Side-chain substitutions in a nanobody designed against a Selenomonas phosphotransferase

The target is protein-N(Pi)-phosphohistidine--sugar phosphotransferase from Selenomonas.

Target sequence: MKYSVTFTAIGNFALDLLKNRRSLIIFDKDVHYSYEDVVVSHTKGALNADICAGDRLTIAERTYTVSGVGADANVNLRESGHVTLHFVEEGSEAIVQPGEILLVGSGLPRVMVGDTLTIA

Starting nanobody, numbered sequentially rather than by an antibody scheme: EVQLVESGGGLVQPGRSLTLSCAASGFTASNYLMGWYRQAPGKQRELVAAIIDDYLMYIDSVRGRFTISRDNAKNSIYLQMNSLRPEDTALYYCARNLTFGGSRRDLPYWGQGTQVTVSS

Predicted structure:
């Protein structure tokens, strides 16, 4: 288990961004108020090891495979639980951005307060 | 130097319209999630409308009355406010928010604000 957190709040625009941009921005519960509307906040967690391609990310009942890790993703995740999860179709040519983790899997996750996010 | 300059606020009667403008300089606004926040006395700023690429987002209380738009040639964003209500009274700020997948060091940037007062 590299990372395990629980969603605590869902910003007003966070699920619109997931649906329309296939991107879920997560941040720990100390997130600055200016970001609260665009992120899903979560409990603080310890990153026990760096996230790498091939890792498995689970949100509630759906599991995804990490296909790319941006240069800033592990530092941001360790410091503030901040990362953009970008859900791509298999075979996608998406280029990972510095603060992103690219995820391959079937469909978009359900995101609700109380759901868990784990990475292993 | 990054600057955001808001204009177009004023005192209007309920049911009237105003157009707010935000001139951005020192960065390319189309690369960011840009938004209009408002702050009523004694309350926290709230994001009421946002634009990223061609996707527009609104809180429910302004949906159908406010329209956010962007003119890339002028590096500007706008808020058309129709059917104004007393509860829309606030200091309105243009803001540069996160890029998707950006670094934590991409700080939000605010203008000085423009006052909108809706009163009989």
């Amino acid at each position: 288990m590299k990372y395990s957190v629980t969603f605590t709040a869902i910003g007003n625009f966070a699920l619109d961004l997931l649906k329309n941009r296939r991107s879920l921005i997560i941040f720990d519960k100390d997130v600055h108020y200016s970001y609260e509307d665009v992120v899903v906040s979560h409990t603080k967690g310890a990153l026990n090891a760096d996230i790498c391609a091939g890792d498995r990310l689970t949100i509630a009942e759906r599991t995804y495979t990490v296909s790319g890790v941006g240069a800033d993703a592990n530092v941001n995740l360790r410091e503030s639980g901040h990362v953009t999860l970008h859900f791509v179709e298999e075979g996608s040519e998406a280029i990972v951005q510095p603060g992103e983790i690219l995820l391959v899997g079937s469909g978009l996750p359900r995101v609700m307060v109380g759901d868990t996010l784990t990475i292993a | 130097e990054v600057q955001l300059v808001e204009s177009g606020g004023g005192l209007v009667q309920p049911g009237r319209s105003l157009t707010l403008s935000c001139a951005a300089s020192g960065f390319t606004a189309s690369n960011y999630l840009m938004g209009w926040y408002r702050q009523a006395p004694g309350k926290q700023r709230e994001l009421v409308a946002a634009i990223i690429d061609d996707y527009l987002m609104y809180i429910d209380s302004v949906r159908g009355r406010f329209t956010i738009s962007r003119d890339n040639a002028k590096n500007s964003i706008y808020l058309q406010m129709n059917s104004l209500r007393p509860e829309d009274t606030a200091l309105y700020y243009c803001a540069r928010n996160l890029t998707f997948g950006g670094s934590r060091r991409d700080l939000p940037y605010w203008g000085q604000g423009t006052q909108v007062t809706v009163s009989s």

All structures and outcomes here are computed predictions, with no experiment to confirm them.

Round 1 makes S103K+D106A in the binder's CDR3, and predicted affinity is essentially unchanged. Lysine, like the serine before it, only grazes target D72 and N76, so its positive charge finds no steady partner. Position 106 goes from brushing target Y35 to a backbone hydrogen bond with it. The starting design remains the current lead.

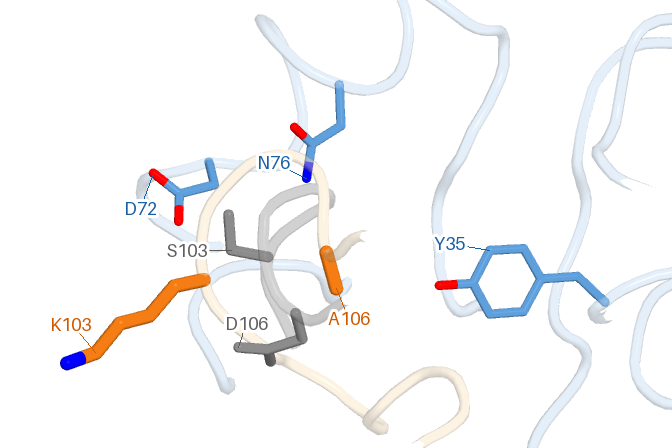
S103K+D106A with target Y35, D72 and N76, showing old side chains in gray, new ones in orange and target residues in blue. Each close-up shows one of several predicted models, with close polar atoms joined by dashes; the text counts only contacts that most of the models share.

Round 2 tries A50S in CDR2, which comes out level with the current lead. Both small side chains rest against target F13. New contacts appear elsewhere, including a hydrogen bond from binder S103 to target D72, but they bring no net advantage and alanine stays.

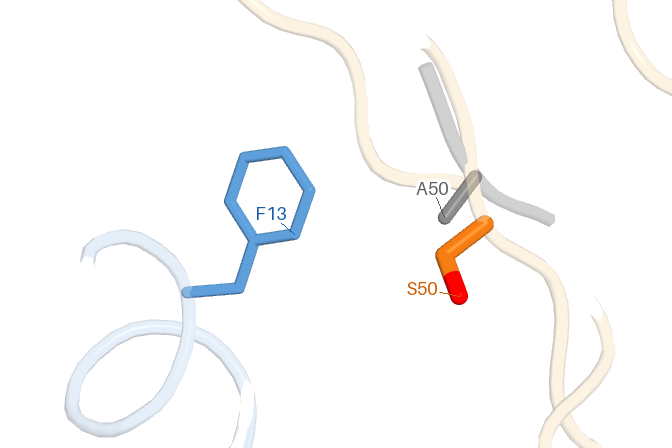
A50S beside target F13.

In round 3, R104V+D106M in CDR3 makes no appreciable difference to the prediction. Binder R104 gives up a salt bridge with target E79, while valine lies against target Y35 and H82 and adds a backbone hydrogen bond to H82. Binder M106 makes a backbone hydrogen bond to target Y35, as alanine does. The gains may simply offset the lost charge pair, and neither substitution is kept.

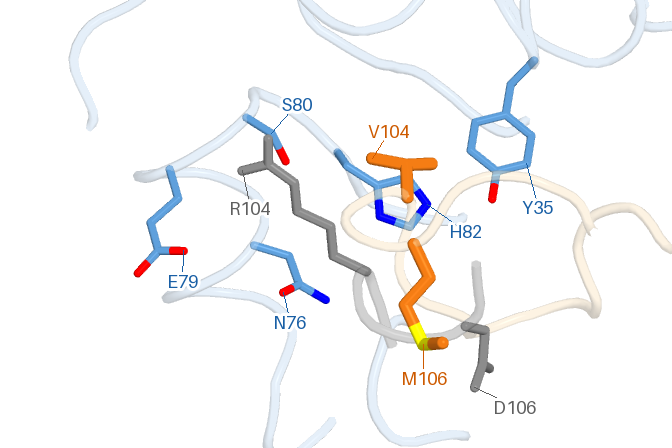
R104V+D106M with target Y35, E79 and H82.

Round 4 introduces N97L+P108L in CDR3, and predicted affinity rises. Position 97 shifts its contact from target Y35 to V38, a nonpolar helix residue well matched to leucine. Position 108 keeps its hold on target Y35, adds a backbone hydrogen bond to it and reaches S34. Either change could be responsible, and both pass into the current lead.

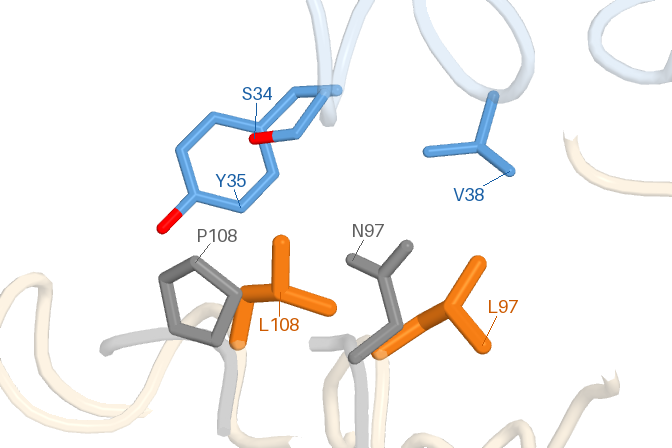
N97L+P108L with target S34, Y35 and V38.

Round 5 tests Y55D in CDR2, and the calculation shows no preference. Tyrosine lies against target N20 and hydrogen bonds to its backbone. Aspartate still touches N20 but exchanges that bond for a salt bridge with target R21, while contacts with target Y33 and T84 lapse elsewhere. The trade appears even, so the current lead stands.

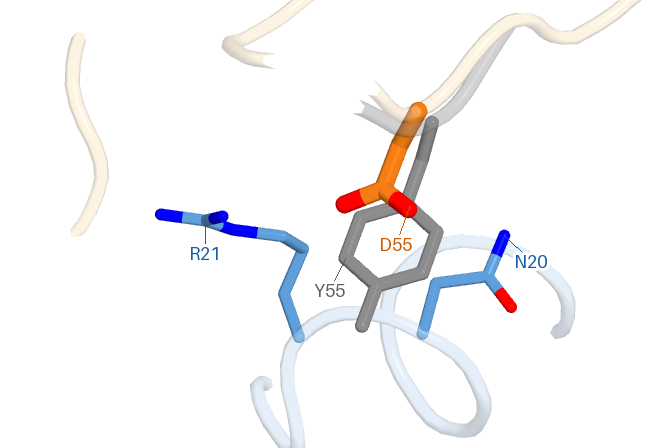
Y55D beside target N20 and R21.

Round 6 combines Y55I in CDR2 with L107I in CDR3, and predicted affinity holds steady. Isoleucine at 55 cannot make tyrosine's hydrogen bond, but it sits against both target N20 and R21, which may compensate. Position 107 only skims target Y35 with either side chain. The pair is set aside.

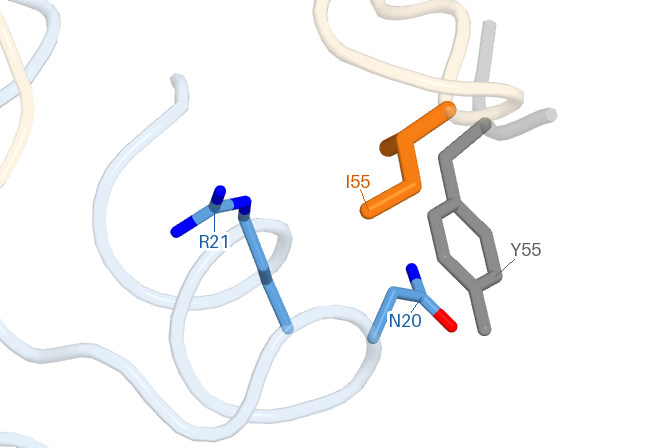
Y55I beside target N20 and R21.

With I52R+L98F, in CDR2 and CDR3 respectively, round 7 comes out behind in the prediction. Binder I52 rests on target R21, whereas arginine hardly meets it, plausibly because like charges repel. Position 98 makes only glancing contacts before and after. Binder L47 and A50 also lose their respective contacts with target D37 and F13, although binder Y55 gains target D16 and L17. The current lead is unchanged.

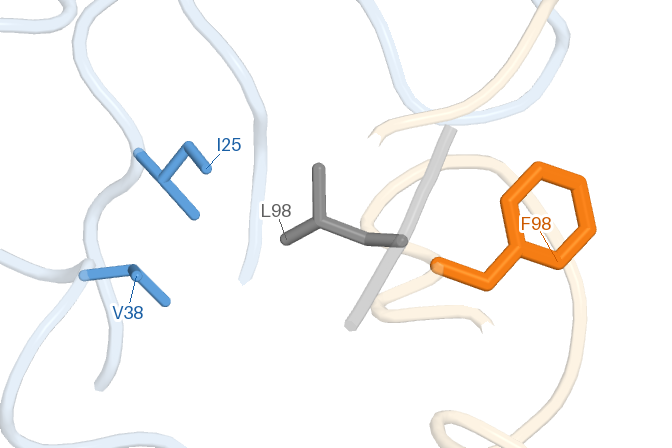
L98F with target I25 and V38.

Round 8 pairs Y58F in CDR2 with L97G in CDR3, and predicted affinity falls sharply. Either ring at 58 is only at the edge of target F13. Glycine at 97 removes the side chain that meets target V38, and binder F100 loses touch with target I25 and T84. A more flexible, less well supported CDR3 is a likely explanation, though the substitutions are not tested apart. Both are dropped.

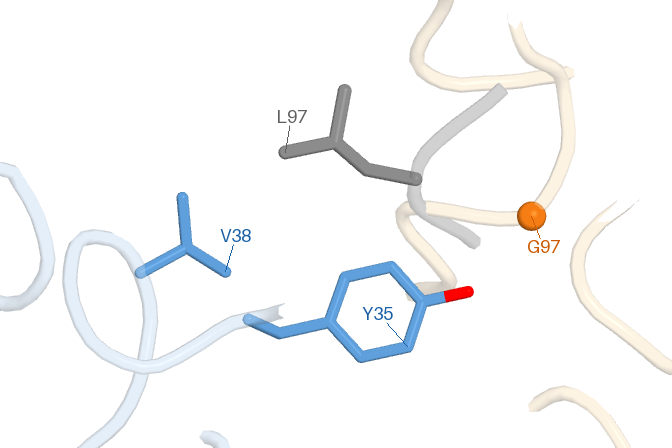
L97G with target Y35 and V38.

Round 9 makes A50L+R104Y, in CDR2 and CDR3, and the modelled interface is about as good as before. Leucine contacts target F13 just as alanine and serine do, suggesting that position 50 is tolerant. Tyrosine at 104 replaces arginine's hydrogen bond to target N76 and salt bridge to E79 with packing against target F27 and S80. Neither substitution carries forward.

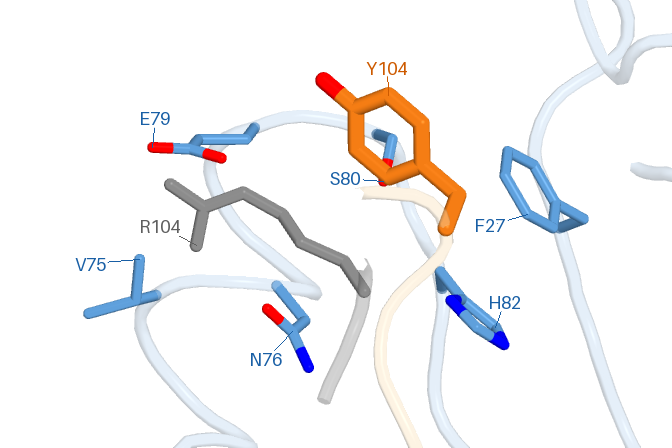
R104Y with target F27, N76, E79 and S80.

In round 10, the CDR2 substitution Y55L is favored by the calculation. Leucine gives up the hydrogen bond to the backbone of target N20, still lies against that residue and now reaches target L17. Neither aspartate nor isoleucine makes this contact, so the benefit probably comes from a nonpolar shape that fits this helix, more than from hydrophobicity alone. Y55L joins the current lead.

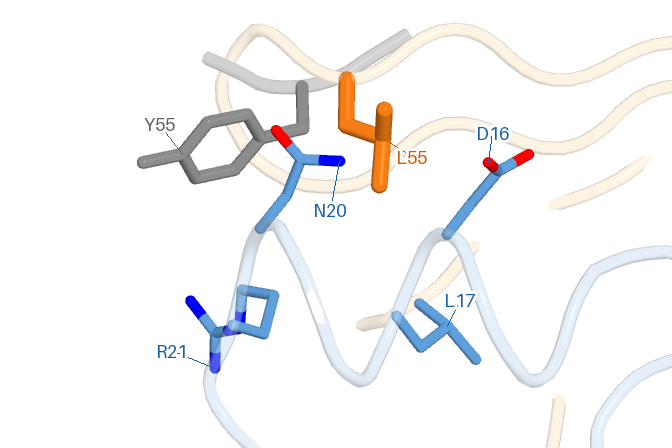
Y55L with target D16, L17, N20 and R21.

Round 11 tries I59W in CDR2, and the modelled interface deteriorates. Isoleucine sits against the ring of target F13, while tryptophan settles on the polar loop residue N12 instead. The indole may be too bulky for the place beside F13, and so gives up a well matched nonpolar contact. Isoleucine stays.

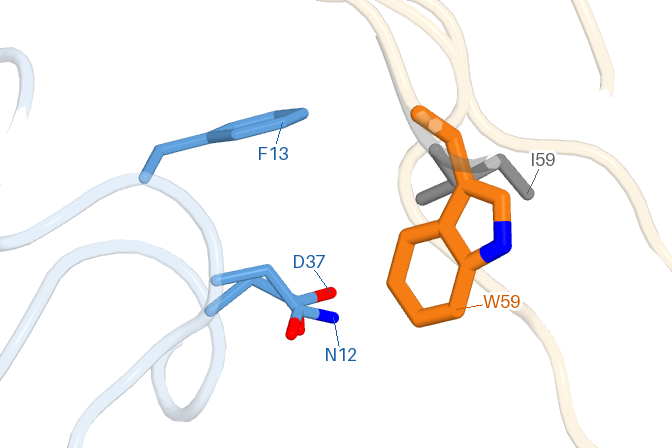
I59W with target N12, F13 and D37.

Round 12 introduces I52E+G101H, in CDR2 and CDR3, and predicted affinity falls. Binder E52 and D54 gain salt bridges with target R21, but binder D53 loses its own and L55 leaves target L17. Histidine at 101 touches target Q97, at the cost of glycine's backbone hydrogen bonds to target T84 and G99. Glycine may allow a close approach that a side chain obstructs, though either substitution could contribute. Both are discarded.

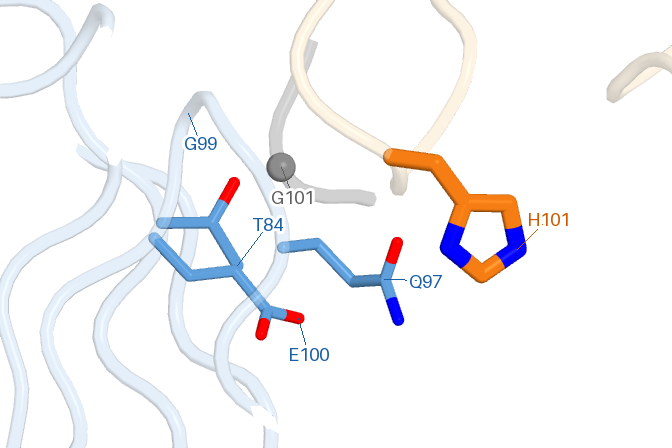
G101H with target T84, Q97, G99 and E100.

In round 13, L33P in CDR1 and S103Y in CDR3 together come out far behind in the prediction. Binder L33 rests on target V38 and S103 grazes target N76, while neither replacement keeps a consistent contact. Proline also restricts the backbone and lacks an amide hydrogen, so it may disturb the nanobody's own structure here. The current lead keeps both original residues.

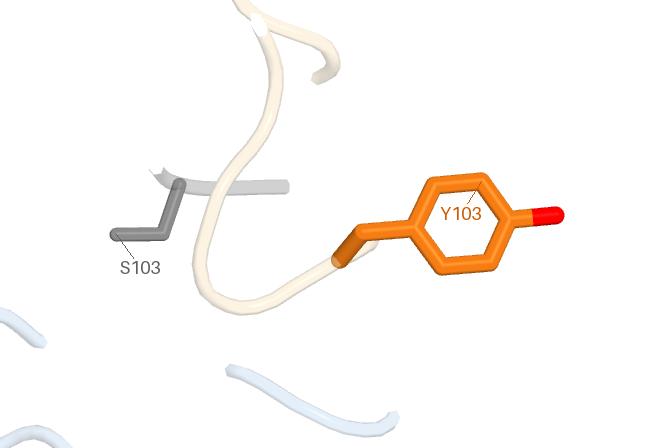
S103Y, with the old binder laid onto the new pose and no target residue close enough to draw.

Round 14 makes F100L+L108P in CDR3, and the modelled interface improves. Leucine at 100 meets the same target residues as phenylalanine: L17 and R21 on a helix, S23 and I25 on a strand. The restored proline at 108 lies against target S34 and Y35, without leucine's backbone hydrogen bond. The smaller side chain at 100 might fit more comfortably, but the contacts do not explain the gain. This variant becomes the current lead.

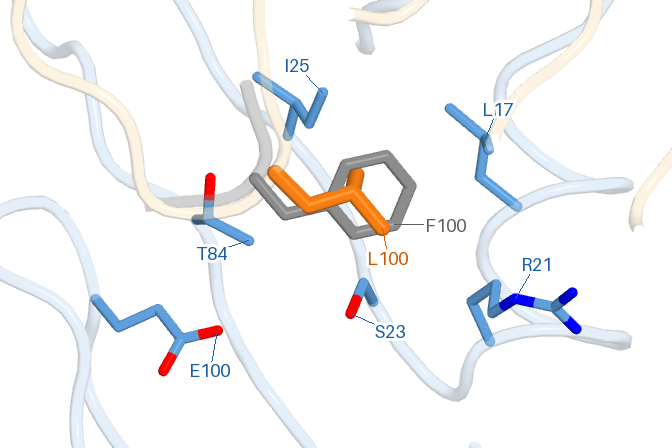
F100L with target L17, R21, S23 and I25.

Round 15 tests L55G+I59L in CDR2, a pair strongly disfavored by the calculation. Binder L55 covers target L17, N20 and R21, whereas glycine scarcely reaches R21. Leucine at 59 still meets target F13. Nearby contacts rearrange, with binder A50 leaving target F13 and binder R63 pairing with target D16. Losing the side chain at 55 seems the likelier cause, though I59L is not tested alone. Neither is kept.

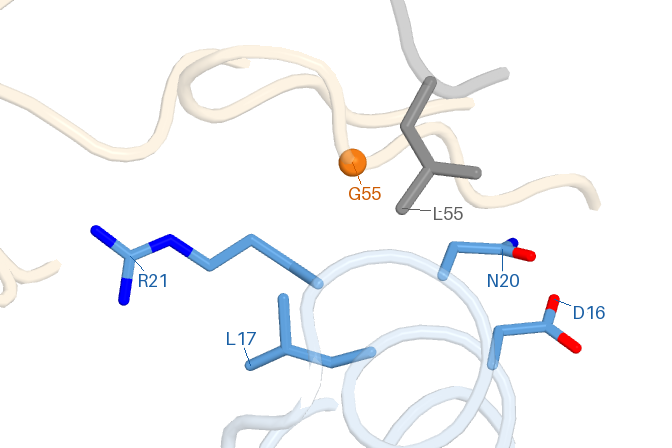
L55G with target D16, L17, N20 and R21.

With L97Y+P108Q in CDR3, round 16 sees predicted affinity fall. Binder L97 only brushes target S34, Y35 and V38 in the current lead, while tyrosine presses against them and hydrogen bonds to the S34 backbone. Glutamine at 108, however, loses proline's contacts with target S34 and Y35. That loss, or crowding by the tyrosine, may outweigh the added contacts, and the pair is rejected.

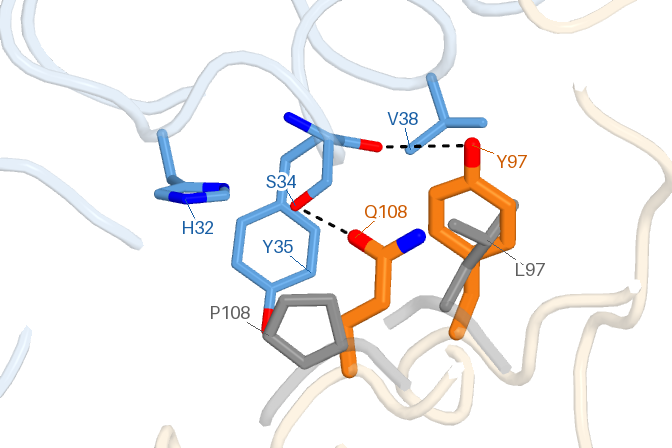
L97Y+P108Q with target H32, S34, Y35 and V38.

Round 17 introduces R104W+R105I in CDR3 and comes out ahead in the prediction. Tryptophan abandons the salt bridge with target E79 and lays its broad ring against target I25, Y35 and H82. Position 105 has no lasting target contact in either form. Elsewhere, binder S103 gains a hydrogen bond to target N76, while binder G101 loses one to target T84. Tryptophan may cover this patch more fully than valine or tyrosine can, although an indirect effect of R105I remains possible. Both enter the current lead.

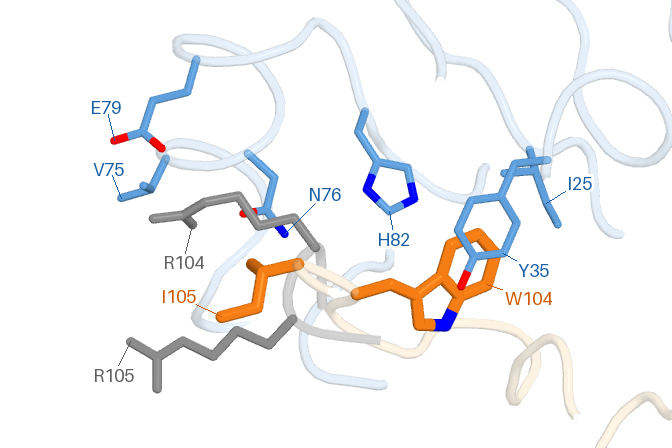
R104W+R105I with target I25, Y35, E79 and H82.

Round 18 tries P108L alone in CDR3, and predicted affinity stays about the same. Leucine gains a backbone hydrogen bond to target Y35 but leaves S34, while binder D106 loses its own bond to Y35. Proline is retained. This tie suggests that N97L and F100L account for the gains in rounds 4 and 14, although the surrounding sequence differs in each case.

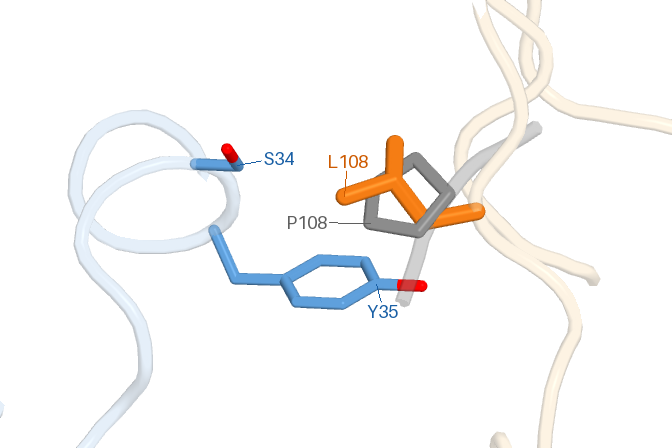
P108L beside target S34 and Y35.

The best design overall is the one from round 17. It carries Y55L+N97L+F100L+R104W+R105I and comes out far ahead of the start in the prediction, with a confidently modelled interface.

Final sequence: EVQLVESGGGLVQPGRSLTLSCAASGFTASNYLMGWYRQAPGKQRELVAAIIDDLLMYIDSVRGRFTISRDNAKNSIYLQMNSLRPEDTALYYCARLLTLGGSWIDLPYWGQGTQVTVSS

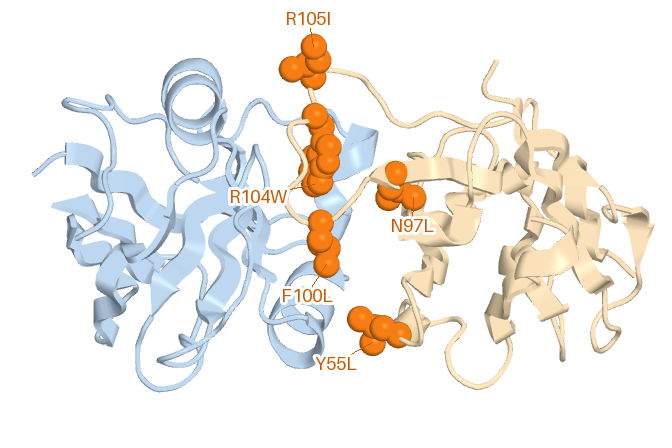
The whole final complex, with the target in pale blue, the binder in pale orange and side chains that differ from the start as orange spheres.

The predictions favor a binder that covers two neighboring target surfaces with well fitted nonpolar side chains. On the helix bearing target F13, L17, N20 and R21, binder L47, A50, M57 and I59 gather around F13, and leucine is the preferred residue tried at binder position 55. Binder D53 and D54 supply negative charge for target R21.

On the surface around target I25, S34, Y35 and H82, the favored designs have leucines at binder positions 97, 98 and 100, tryptophan at 104 (tested only with I105), and proline or leucine at 108. Binder Y37 and W110 support this from the framework at target S34, and binder G101 bonds to the backbone of target G99.

The calculation disfavors tryptophan at binder position 59. It also disfavors variants with glycine at 55 or 97 or proline at 33, all by a wide margin, and those with a charge at 52, histidine at 101 or glutamine at 108, though each of these comes with a second substitution. An added salt bridge or hydrogen bond does not reliably raise predicted affinity here, and the shape of a nonpolar side chain appears to matter more.